Nanobody changes against a DUF4170 domain: questions and answers

The target is a DUF4170 domain-containing protein from Sphingomonadaceae; the sequence shown may be one domain of it. The binder is a nanobody, numbered sequentially along its chain, so the numbers may differ from standard antibody schemes. Every structure and every outcome here is computed, not measured, and any of them may be mistaken.

Target sequence: MSKMHLVFGGRVTDPRGLDYGDLSKIDVVGFFPDYKSAENAWRGAAQRTVDDAEMKYVIVHLHKLLEPDLD

Starting nanobody: EVQLVESGGGLVQAGGSLRLSCAASGFSIINLDAYWYRQAPGKEREWVAAISFVGSPWYADSVKGRFTISRDNSKNTVYLQMNSLKPEDTAVYYCNVDNYHDLDNPWSYWGQGTQVTVSS

Folding the sequences together gives this model.
Amino acid sequence: MSKMHLVFGGRVTDPRGLDYGDLSKIDVVGFFPDYKSAENAWRGAAQRTVDDAEMKYVIVHLHKLLEPDLD
Amino acid sequence: EVQLVESGGGLVQAGGSLRLSCAASGFSIINLDAYWYRQAPGKEREWVAAISFVGSPWYADSVKGRFTISRDNSKNTVYLQMNSLKPEDTAVYYCNVDNYHDLDNPWSYWGQGTQVTVSS
């Protein structure tokens, strides 16, 4: 079964974390059916913004959100 | 075996320079963000510099213009060039890498540290 992944990023306030300063300006890159395609998109987005050190992109395994661990 | 090993520390006079290296073995740094931290005796560990997996650098205000972080993925190594050193830069310097871009399986790994001592 394909596993849905989301790639997004935005401007963070601290390089050590994921505290995005303006959630209205998040760059949603897209949804991907496997980790490899998500990883390719993540790398591409980060490379396109390499001159802006504050931009930080992440991968979310959305299939895990749809099947949350309630324990 | 997974290791991060810092080297290049030592004793240097104020105004001098040192280049720290952080060599990874047992895993690749190509998709990892990397960081330098430092800790002086009796103080909390503080962040010094970061470099993204694509090479974007970010610096703490106290080291901007004096320190340069860099990476060489072909050597699986991260560097910190420290120029215009001051006595307050004296600390154990730690290398750290993480994959926090992967929100559902995050991890990080720390080196053992290398001592930098800057005499006045």

How does the starting design sit? In the model, all three of its loops touch the target. In CDR1, Asn31 hydrogen-bonds to the target's Glu39 and Arg43 and packs against Trp42, while Tyr35 reaches Pro15 and Arg16. In CDR2, Phe53 and Val54 lie on the target helix that carries Trp42, Arg43, Ala46 and Gln47, Ser56 meets Val50 and Ala53, and Trp58 covers the loop around Val12 to Pro15. In CDR3, His101 and Leu103 pair backbone to backbone with Ile59 on a target strand, and Asp102 hydrogen-bonds to His61. Framework residues Tyr37 and Trp47 add contacts with Arg16. This design is the first baseline, and each round below is compared with the baseline of its moment.

1. What happens when Trp58 in CDR2 becomes lysine and His101 in CDR3 becomes tryptophan, W58K with H101W?

Result: The pair is expected to reduce affinity, so the baseline stays. Trp58 packs on Val12, Thr13, Asp14, Pro15, Ala53 and Glu54 of the target. Lys58 keeps only Pro15 from that packing, adding a salt bridge with Glu54 and a hydrogen bond to the backbone of Thr13. Trp101 gains packing on Val58 and Ile59. Losing the broad aromatic surface at 58 may outweigh these gains, but the two changes are not separated.

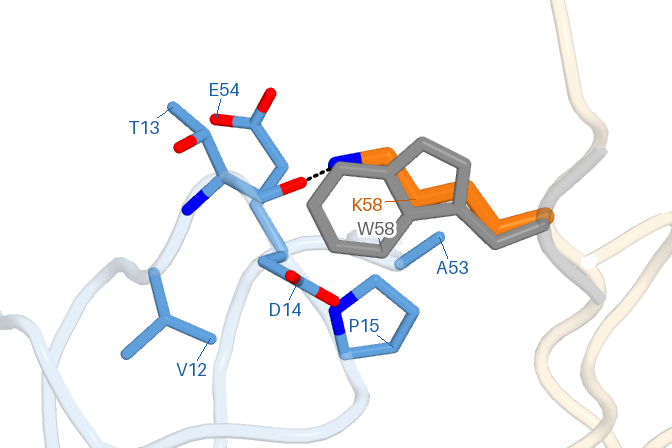
Close-up of W58K, with the old side chain in gray, the new one in orange, and the target's Val12, Thr13, Asp14, Pro15, Ala53 and Glu54 in blue. The close-ups each come from a single predicted structure, whose polar contacts are dashed; the text follows the consensus of the predictions, so the two can differ.

2. Can Leu103, in CDR3, be cut back to alanine, L103A?

Result: Predicted binding is essentially unchanged, and the baseline is kept. Leu103 packs on the target's Leu18, Val58 and Val60 and pairs with the backbone of Ile59; Ala103 makes only slight contact with Ile59. Nearby, Asp102 no longer packs on His61, nor Asp104 on Lys64. So much lost contact would suggest a penalty, and the contacts do not explain why none is predicted.

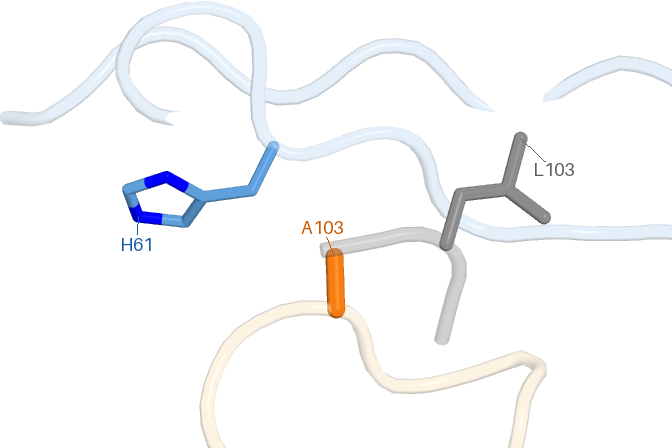
Close-up of L103A, with the old binder laid onto the new pose and the target's His61 drawn.

3. What if Asp33 in CDR1 becomes glycine while Leu103 becomes isoleucine, D33G with L103I?

Result: This double change ranks lower than the baseline, which carries on as before. Ile103 keeps every contact Leu103 has, including the backbone pairing with Ile59. Asp33 only grazes the target's Lys56, and Gly33 does not touch the target steadily; Asp104 also stops packing on Lys64. Removing a negative charge near a lysine is one possible cause, but the round cannot assign the loss to either change.

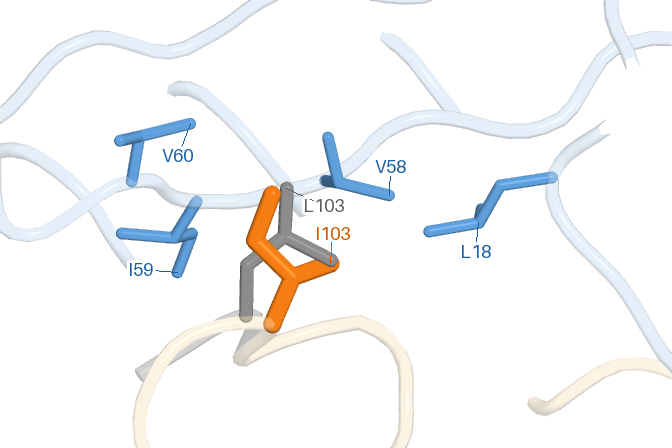
Close-up of L103I with the target's Leu18, Val58, Ile59 and Val60.

4. Does a smaller greasy side chain serve at position 53 in CDR2, F53L?

Result: Predicted binding is reduced, and phenylalanine remains in the baseline. Phe53 packs on Trp42, Arg43 and Ala46 of the target helix, whereas Leu53 holds on to Trp42 alone. A new hydrogen bond from the backbone of the binder's Ile30 to Arg43 does not make up the difference. Leucine is probably too small, and lacks the aromatic ring, to cover the same patch.

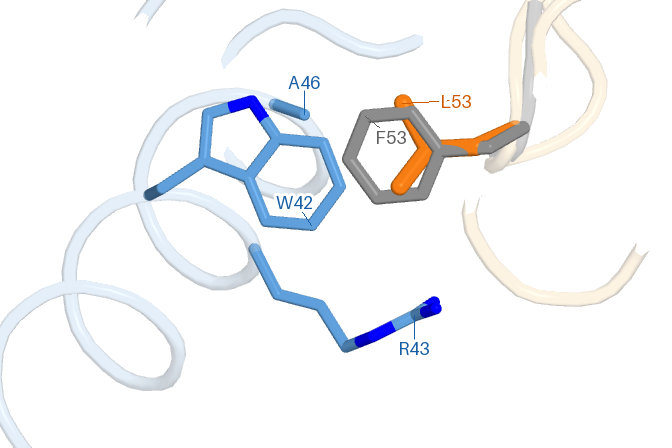
Close-up of F53L with the target's Trp42, Arg43 and Ala46.

5. And if position 53 has no side chain at all, F53G?

Result: The change is expected to reduce affinity by a large margin, leaving the baseline as it was. The model no longer places this part of the interface reliably, so the new contacts cannot be read. What is clear is that glycine has nothing with which to replace the phenylalanine ring on Trp42, Arg43 and Ala46, which is a likely reason for the drop.

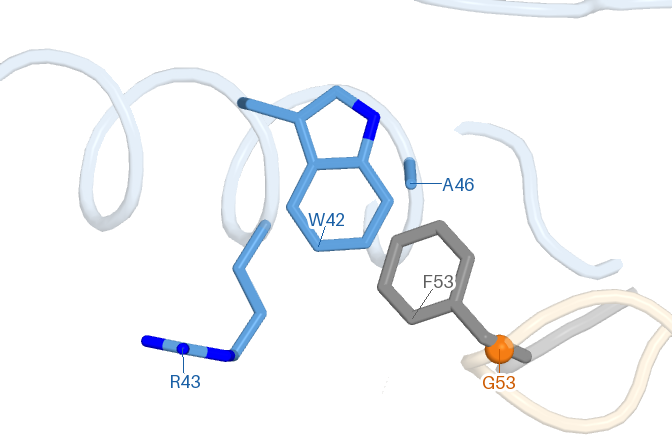
Close-up of F53G with the target's Trp42, Arg43 and Ala46.

6. How does CDR2 fare with two greasy replacements side by side, S56I with P57M?

Result: The pair ranks far lower, and neither change is carried forward. Ser56 hydrogen-bonds to the backbone of the target's Val50 and packs on Ala53. Ile56 packs on both residues but cannot make that side-chain hydrogen bond. Pro57 only brushes Ala53, and Met57 has no steady contact. Tyr35 loses its bond to the backbone of Pro15, and Trp58 loses Val12 and Asp14. The missing hydroxyl may matter, though the changes came together.

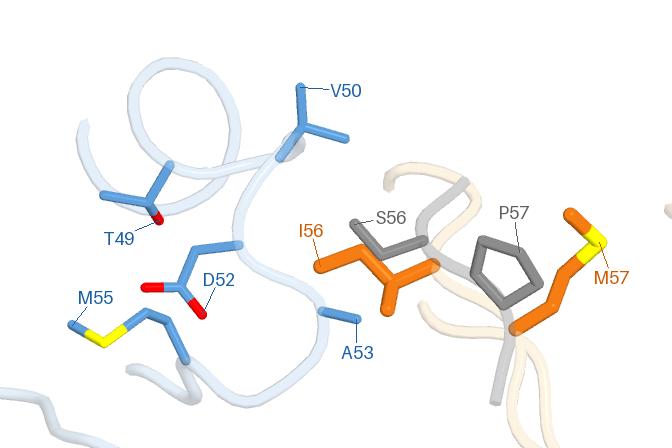
Close-up of S56I and P57M with the target's Thr49, Val50, Asp52, Ala53 and Met55.

7. What does leucine do at position 56 on its own, S56L?

Result: Predicted binding is strongly reduced, so serine stays in the baseline. Leu56 packs on the target's Val50 and Ala53, yet the hydrogen bond that Ser56 makes to the backbone of Val50 is gone. Trp58 again gives up its packing on Val12 and Asp14. A plausible reading is that a bulky, nonpolar side chain is a poor trade for a small polar one here.

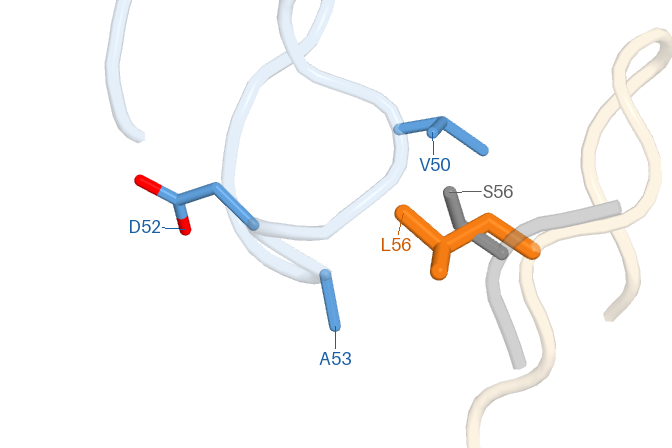
Close-up of S56L with the target's Val50, Asp52 and Ala53.

8. Can leucine stand in for the tryptophan at position 58, W58L?

Result: The change ranks lower, and Trp58 is retained. Leu58 touches only Pro15 and Ala53, where tryptophan also covers Val12, Thr13, Asp14 and Glu54. Tyr35, Trp47 and Ala50 of the binder lose contacts with Pro15 as well. Ile30 gains a backbone hydrogen bond to Arg43, and Ser56 gains packing on Val50, without rescuing the prediction. Leucine likely offers too little surface for this loop.

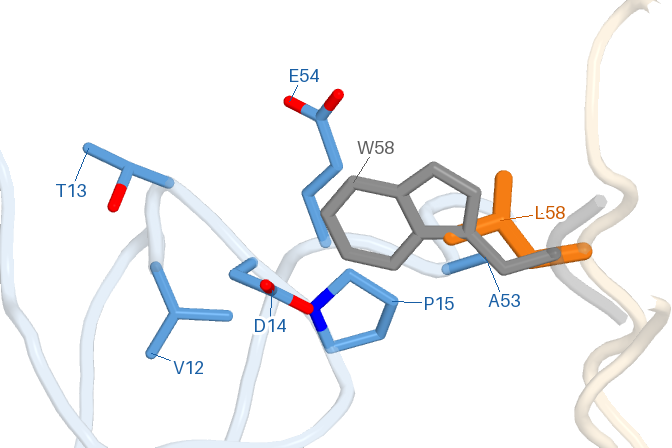
Close-up of W58L with the target's Val12, Thr13, Asp14, Pro15, Ala53 and Glu54.

9. Would a small polar side chain suit position 53, F53T?

Result: It is expected to reduce affinity, and the baseline does not move. Thr53 packs on the target's Trp42 but leaves Arg43 and Ala46, both of which Phe53 covers. The likely shortfall is size and aromatic surface, and threonine's hydroxyl finds no hydrogen bond in the model to compensate.

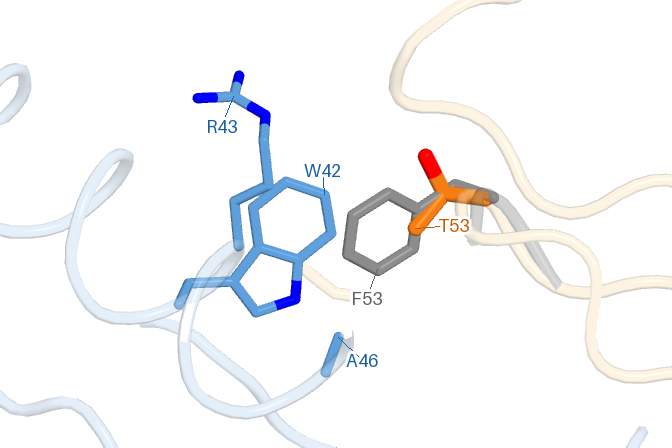
Close-up of F53T with the target's Trp42, Arg43 and Ala46.

10. What if Asn31, in CDR1, becomes greasy, N31I?

Result: Predicted binding is reduced, so asparagine stays. Asn31 hydrogen-bonds to the target's Glu39 and Arg43 while packing on Trp42. Ile31 keeps the packing and loses both hydrogen bonds. Its hydrocarbon side chain cannot satisfy two charged neighbors, which probably accounts for the loss.

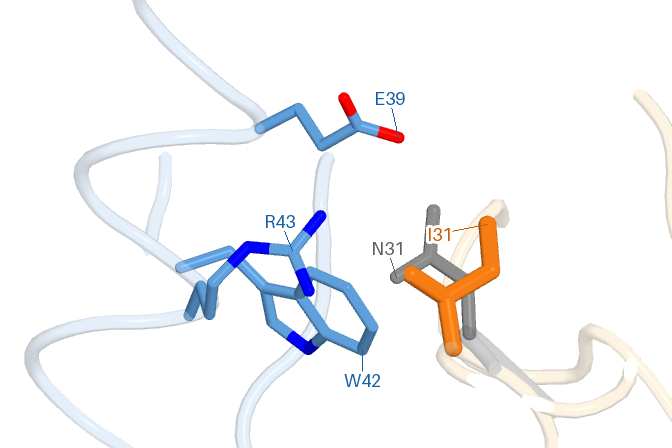
Close-up of N31I with the target's Glu39, Trp42 and Arg43.

11. Can Val54, in CDR2, be exchanged for the smaller, polar serine, V54S?

Result: The change ranks far lower than the baseline, which keeps its valine. Val54 packs on Ala46, Gln47 and Val50 of the target; Ser54 reaches Ala46 only. Serine is both smaller and less greasy, so it probably fills this largely nonpolar spot poorly.

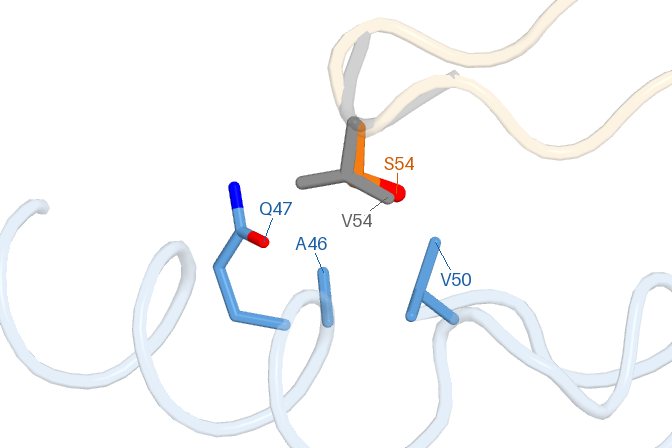
Close-up of V54S with the target's Ala46, Gln47 and Val50.

12. How do two aliphatic side chains do in place of Tyr35 in CDR1 and His101 in CDR3, Y35I with H101V?

Result: Predicted binding barely differs, and the baseline is left alone. Ile35 gives up the hydrogen bond to the backbone of the target's Pro15 but packs on Pro15 and Arg16. Val101 loses the backbone pairing with Ile59 yet packs on the target's Tyr35, Trp42 and Ile59. Greasy contact may be offsetting lost hydrogen bonds, but opposing effects of the two changes could also cancel.

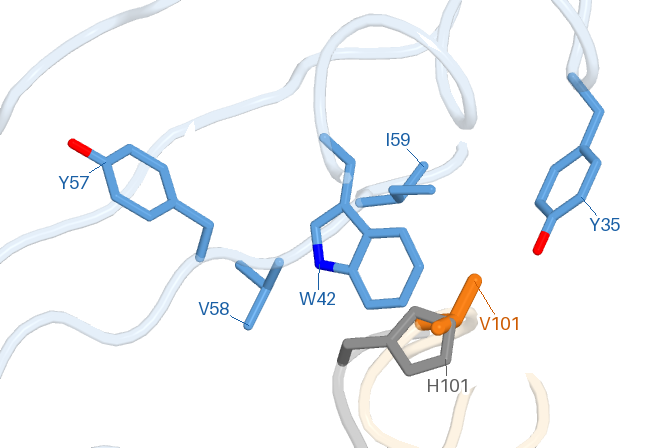
Close-up of H101V with the target's Tyr35, Trp42, Tyr57, Val58 and Ile59.

13. Is proline tolerated at position 56, S56P?

Result: The change is expected to reduce affinity, and Ser56 stays. Pro56 packs on the target's Val50 and Ala53, so packing is, if anything, broader than before. The side-chain hydrogen bond to the backbone of Val50 is missing, however, and proline has no polar group to restore it. That loss is the likeliest explanation.

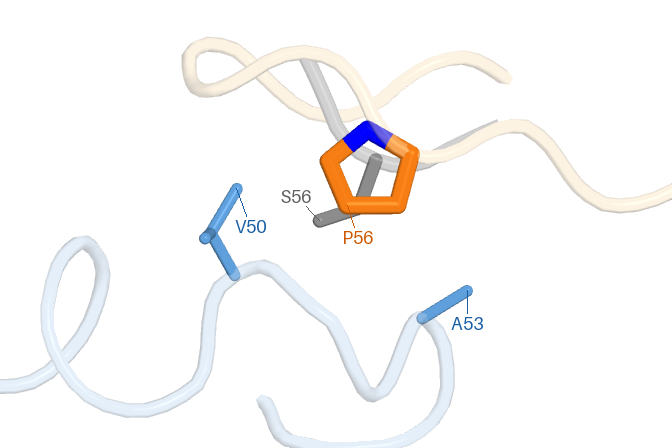
Close-up of S56P with the target's Val50 and Ala53.

14. What happens when His101, in CDR3, loses its side chain, H101G?

Result: Predicted binding is improved, and H101G enters the baseline. The packing of His101 on the target's Trp42 disappears, but Gly101 keeps the backbone pairing with Ile59. Ile30 gains a backbone hydrogen bond to Arg43 and Ser56 gains packing on Val50, while Leu103 loses Val60. Perhaps the small glycine lets the neighboring contacts settle better.

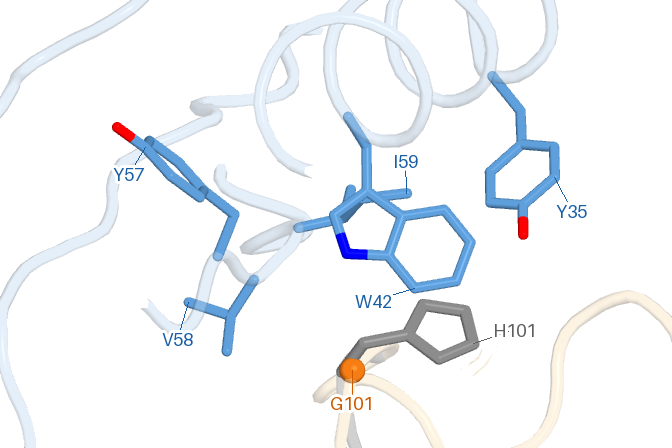
Close-up of H101G with the target's Tyr35, Trp42, Tyr57, Val58 and Ile59.

15. With Gly101 in place, what do Y100I and L103P do together in CDR3?

Result: The pair ranks higher, and both changes join the baseline. Tyr100 hardly meets the target's Leu18 and Val58, whereas Ile100 packs on Gly17 and Leu18. Pro103 still packs on Leu18 and Val58 but drops the backbone pairing with Ile59. Asp33 forms a salt bridge with Lys56, and Asn105 hydrogen-bonds to Lys64, though Asp104 loses its packing there. Better greasy contact from Ile100 may help, but neither change is isolated.

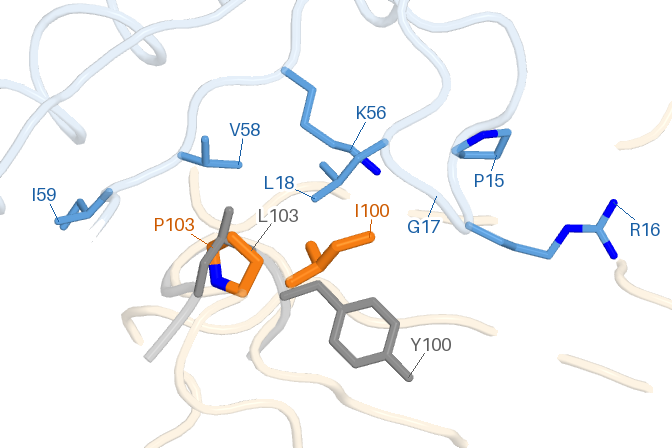
Close-up of Y100I and L103P with the target's Pro15, Arg16, Gly17, Leu18, Lys56, Val58 and Ile59.

16. What does a long, charged side chain do at position 106 in CDR3, P106R?

Result: The change is expected to enhance affinity and becomes part of the baseline. Pro106 has no steady contact with the target, while Arg106 hydrogen-bonds to the backbone of Arg16. Asn105 also gains a hydrogen bond to His61, and Asp102 loses its packing on that histidine. The likely benefit is that a long polar side chain reaches a partner proline cannot.

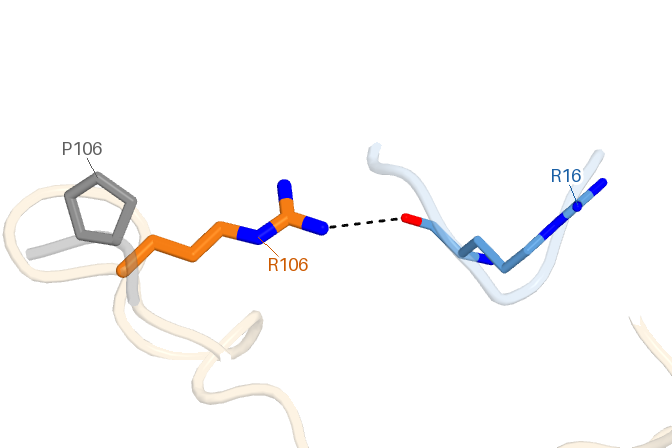
Close-up of P106R with the target's Arg16.

17. Now that isoleucine and glycine sit at 100 and 101, what do serine and histidine do there, I100S with G101H?

Result: Predicted binding is strongly reduced, and the baseline keeps Ile100 and Gly101. Ile100 packs on Gly17, Leu18 and Lys56; Ser100 has only a hydrogen bond to Lys56. His101 regains packing on Trp42 and retains the backbone pairing with Ile59. Ile30 loses its bond to Arg43, and Trp58 its packing on Thr13. Lost greasy contact at 100 is a plausible contributor, but the shares of the two changes are unknown.

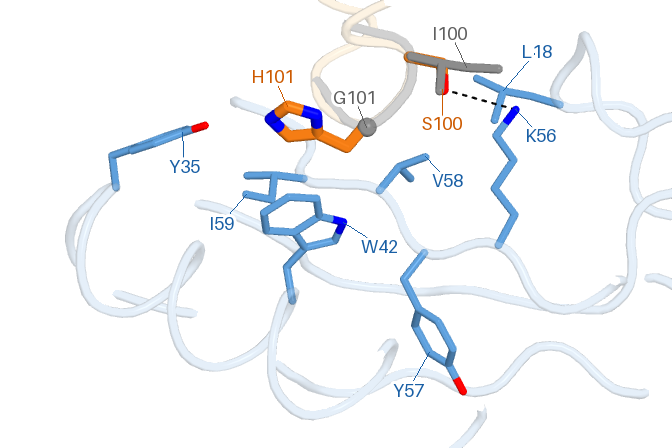
Close-up of I100S and G101H with the target's Leu18, Tyr35, Trp42, Lys56, Tyr57, Val58 and Ile59.

18. Can Asp102, in CDR3, give way to glycine, D102G?

Result: The change ranks far lower, so aspartate remains. Asp102 hydrogen-bonds to the target's His61; Gly102 has no side chain to do so and only skims Trp42 and Ile59. Pro103 also loses its packing on Leu18 and Val58, and Asp104 its hydrogen bond to the backbone of His61. Losing the acidic group probably starts the damage.

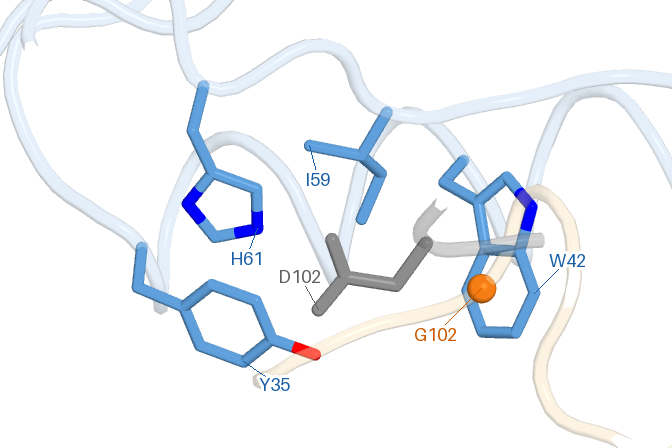
Close-up of D102G with the target's Tyr35, Trp42, Ile59 and His61.

19. Does an aromatic ring work in place of Asn105, N105F?

Result: Predicted binding is about the same, and the baseline keeps asparagine. Asn105 hydrogen-bonds to the target's His61 and Lys64, while Phe105 packs on the same two residues. Aromatic packing may simply replace what the polar contacts provide.

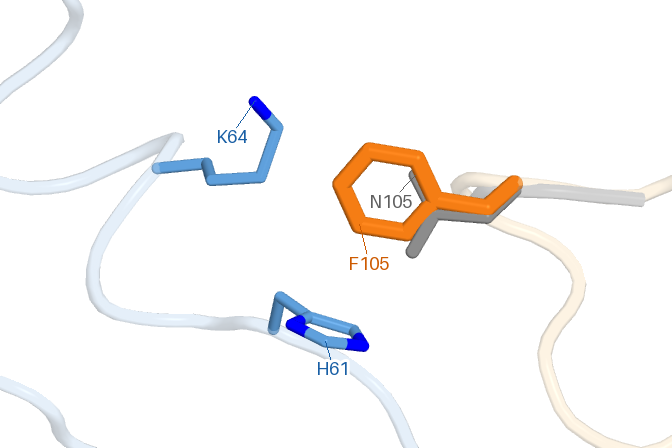
Close-up of N105F with the target's His61 and Lys64.

Which design stands at the end? It is the start plus H101G, Y100I, L103P and P106R, all in CDR3, and it is predicted to bind far better than the start.

Final nanobody: EVQLVESGGGLVQAGGSLRLSCAASGFSIINLDAYWYRQAPGKEREWVAAISFVGSPWYADSVKGRFTISRDNSKNTVYLQMNSLKPEDTAVYYCNVDNIGDPDNRWSYWGQGTQVTVSS

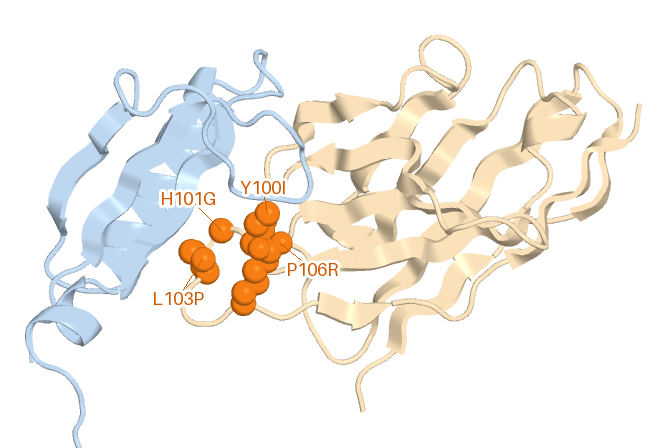
The whole final complex, with the target in pale blue, the binder in pale orange, and the side chains that differ from the start as orange spheres.

What does this target want from a binder? For the helix around Trp42, the predictions favor a large aromatic side chain at 53, since leucine, threonine and glycine all rank lower, and a compact greasy one at 54, where serine does badly. Asparagine at 31 suits the charged pair Glu39 and Arg43 better than isoleucine does.

At the loop edges, they favor tryptophan at 58 to cover Val12 to Pro15; leucine alone is worse, and lysine is worse in company with another change. Position 56 calls for a small side chain that can hydrogen-bond to the backbone of Val50. Greasy replacements there are best avoided, even when they pack well.

Along the strand from Lys56 to His61, aspartate at 102 looks important, and glycine at 101 is preferred to histidine in the starting setting. Arginine at 106 is favored over proline. Isoleucine at 100 and proline at 103 look good as a pair, but their separate worth is unknown. Position 103 also accepts alanine in the starting design, and 105 accepts either asparagine or phenylalanine, so these two seem more forgiving. The broader lesson is to match each patch's chemistry, and not to judge a change by how much contact it adds.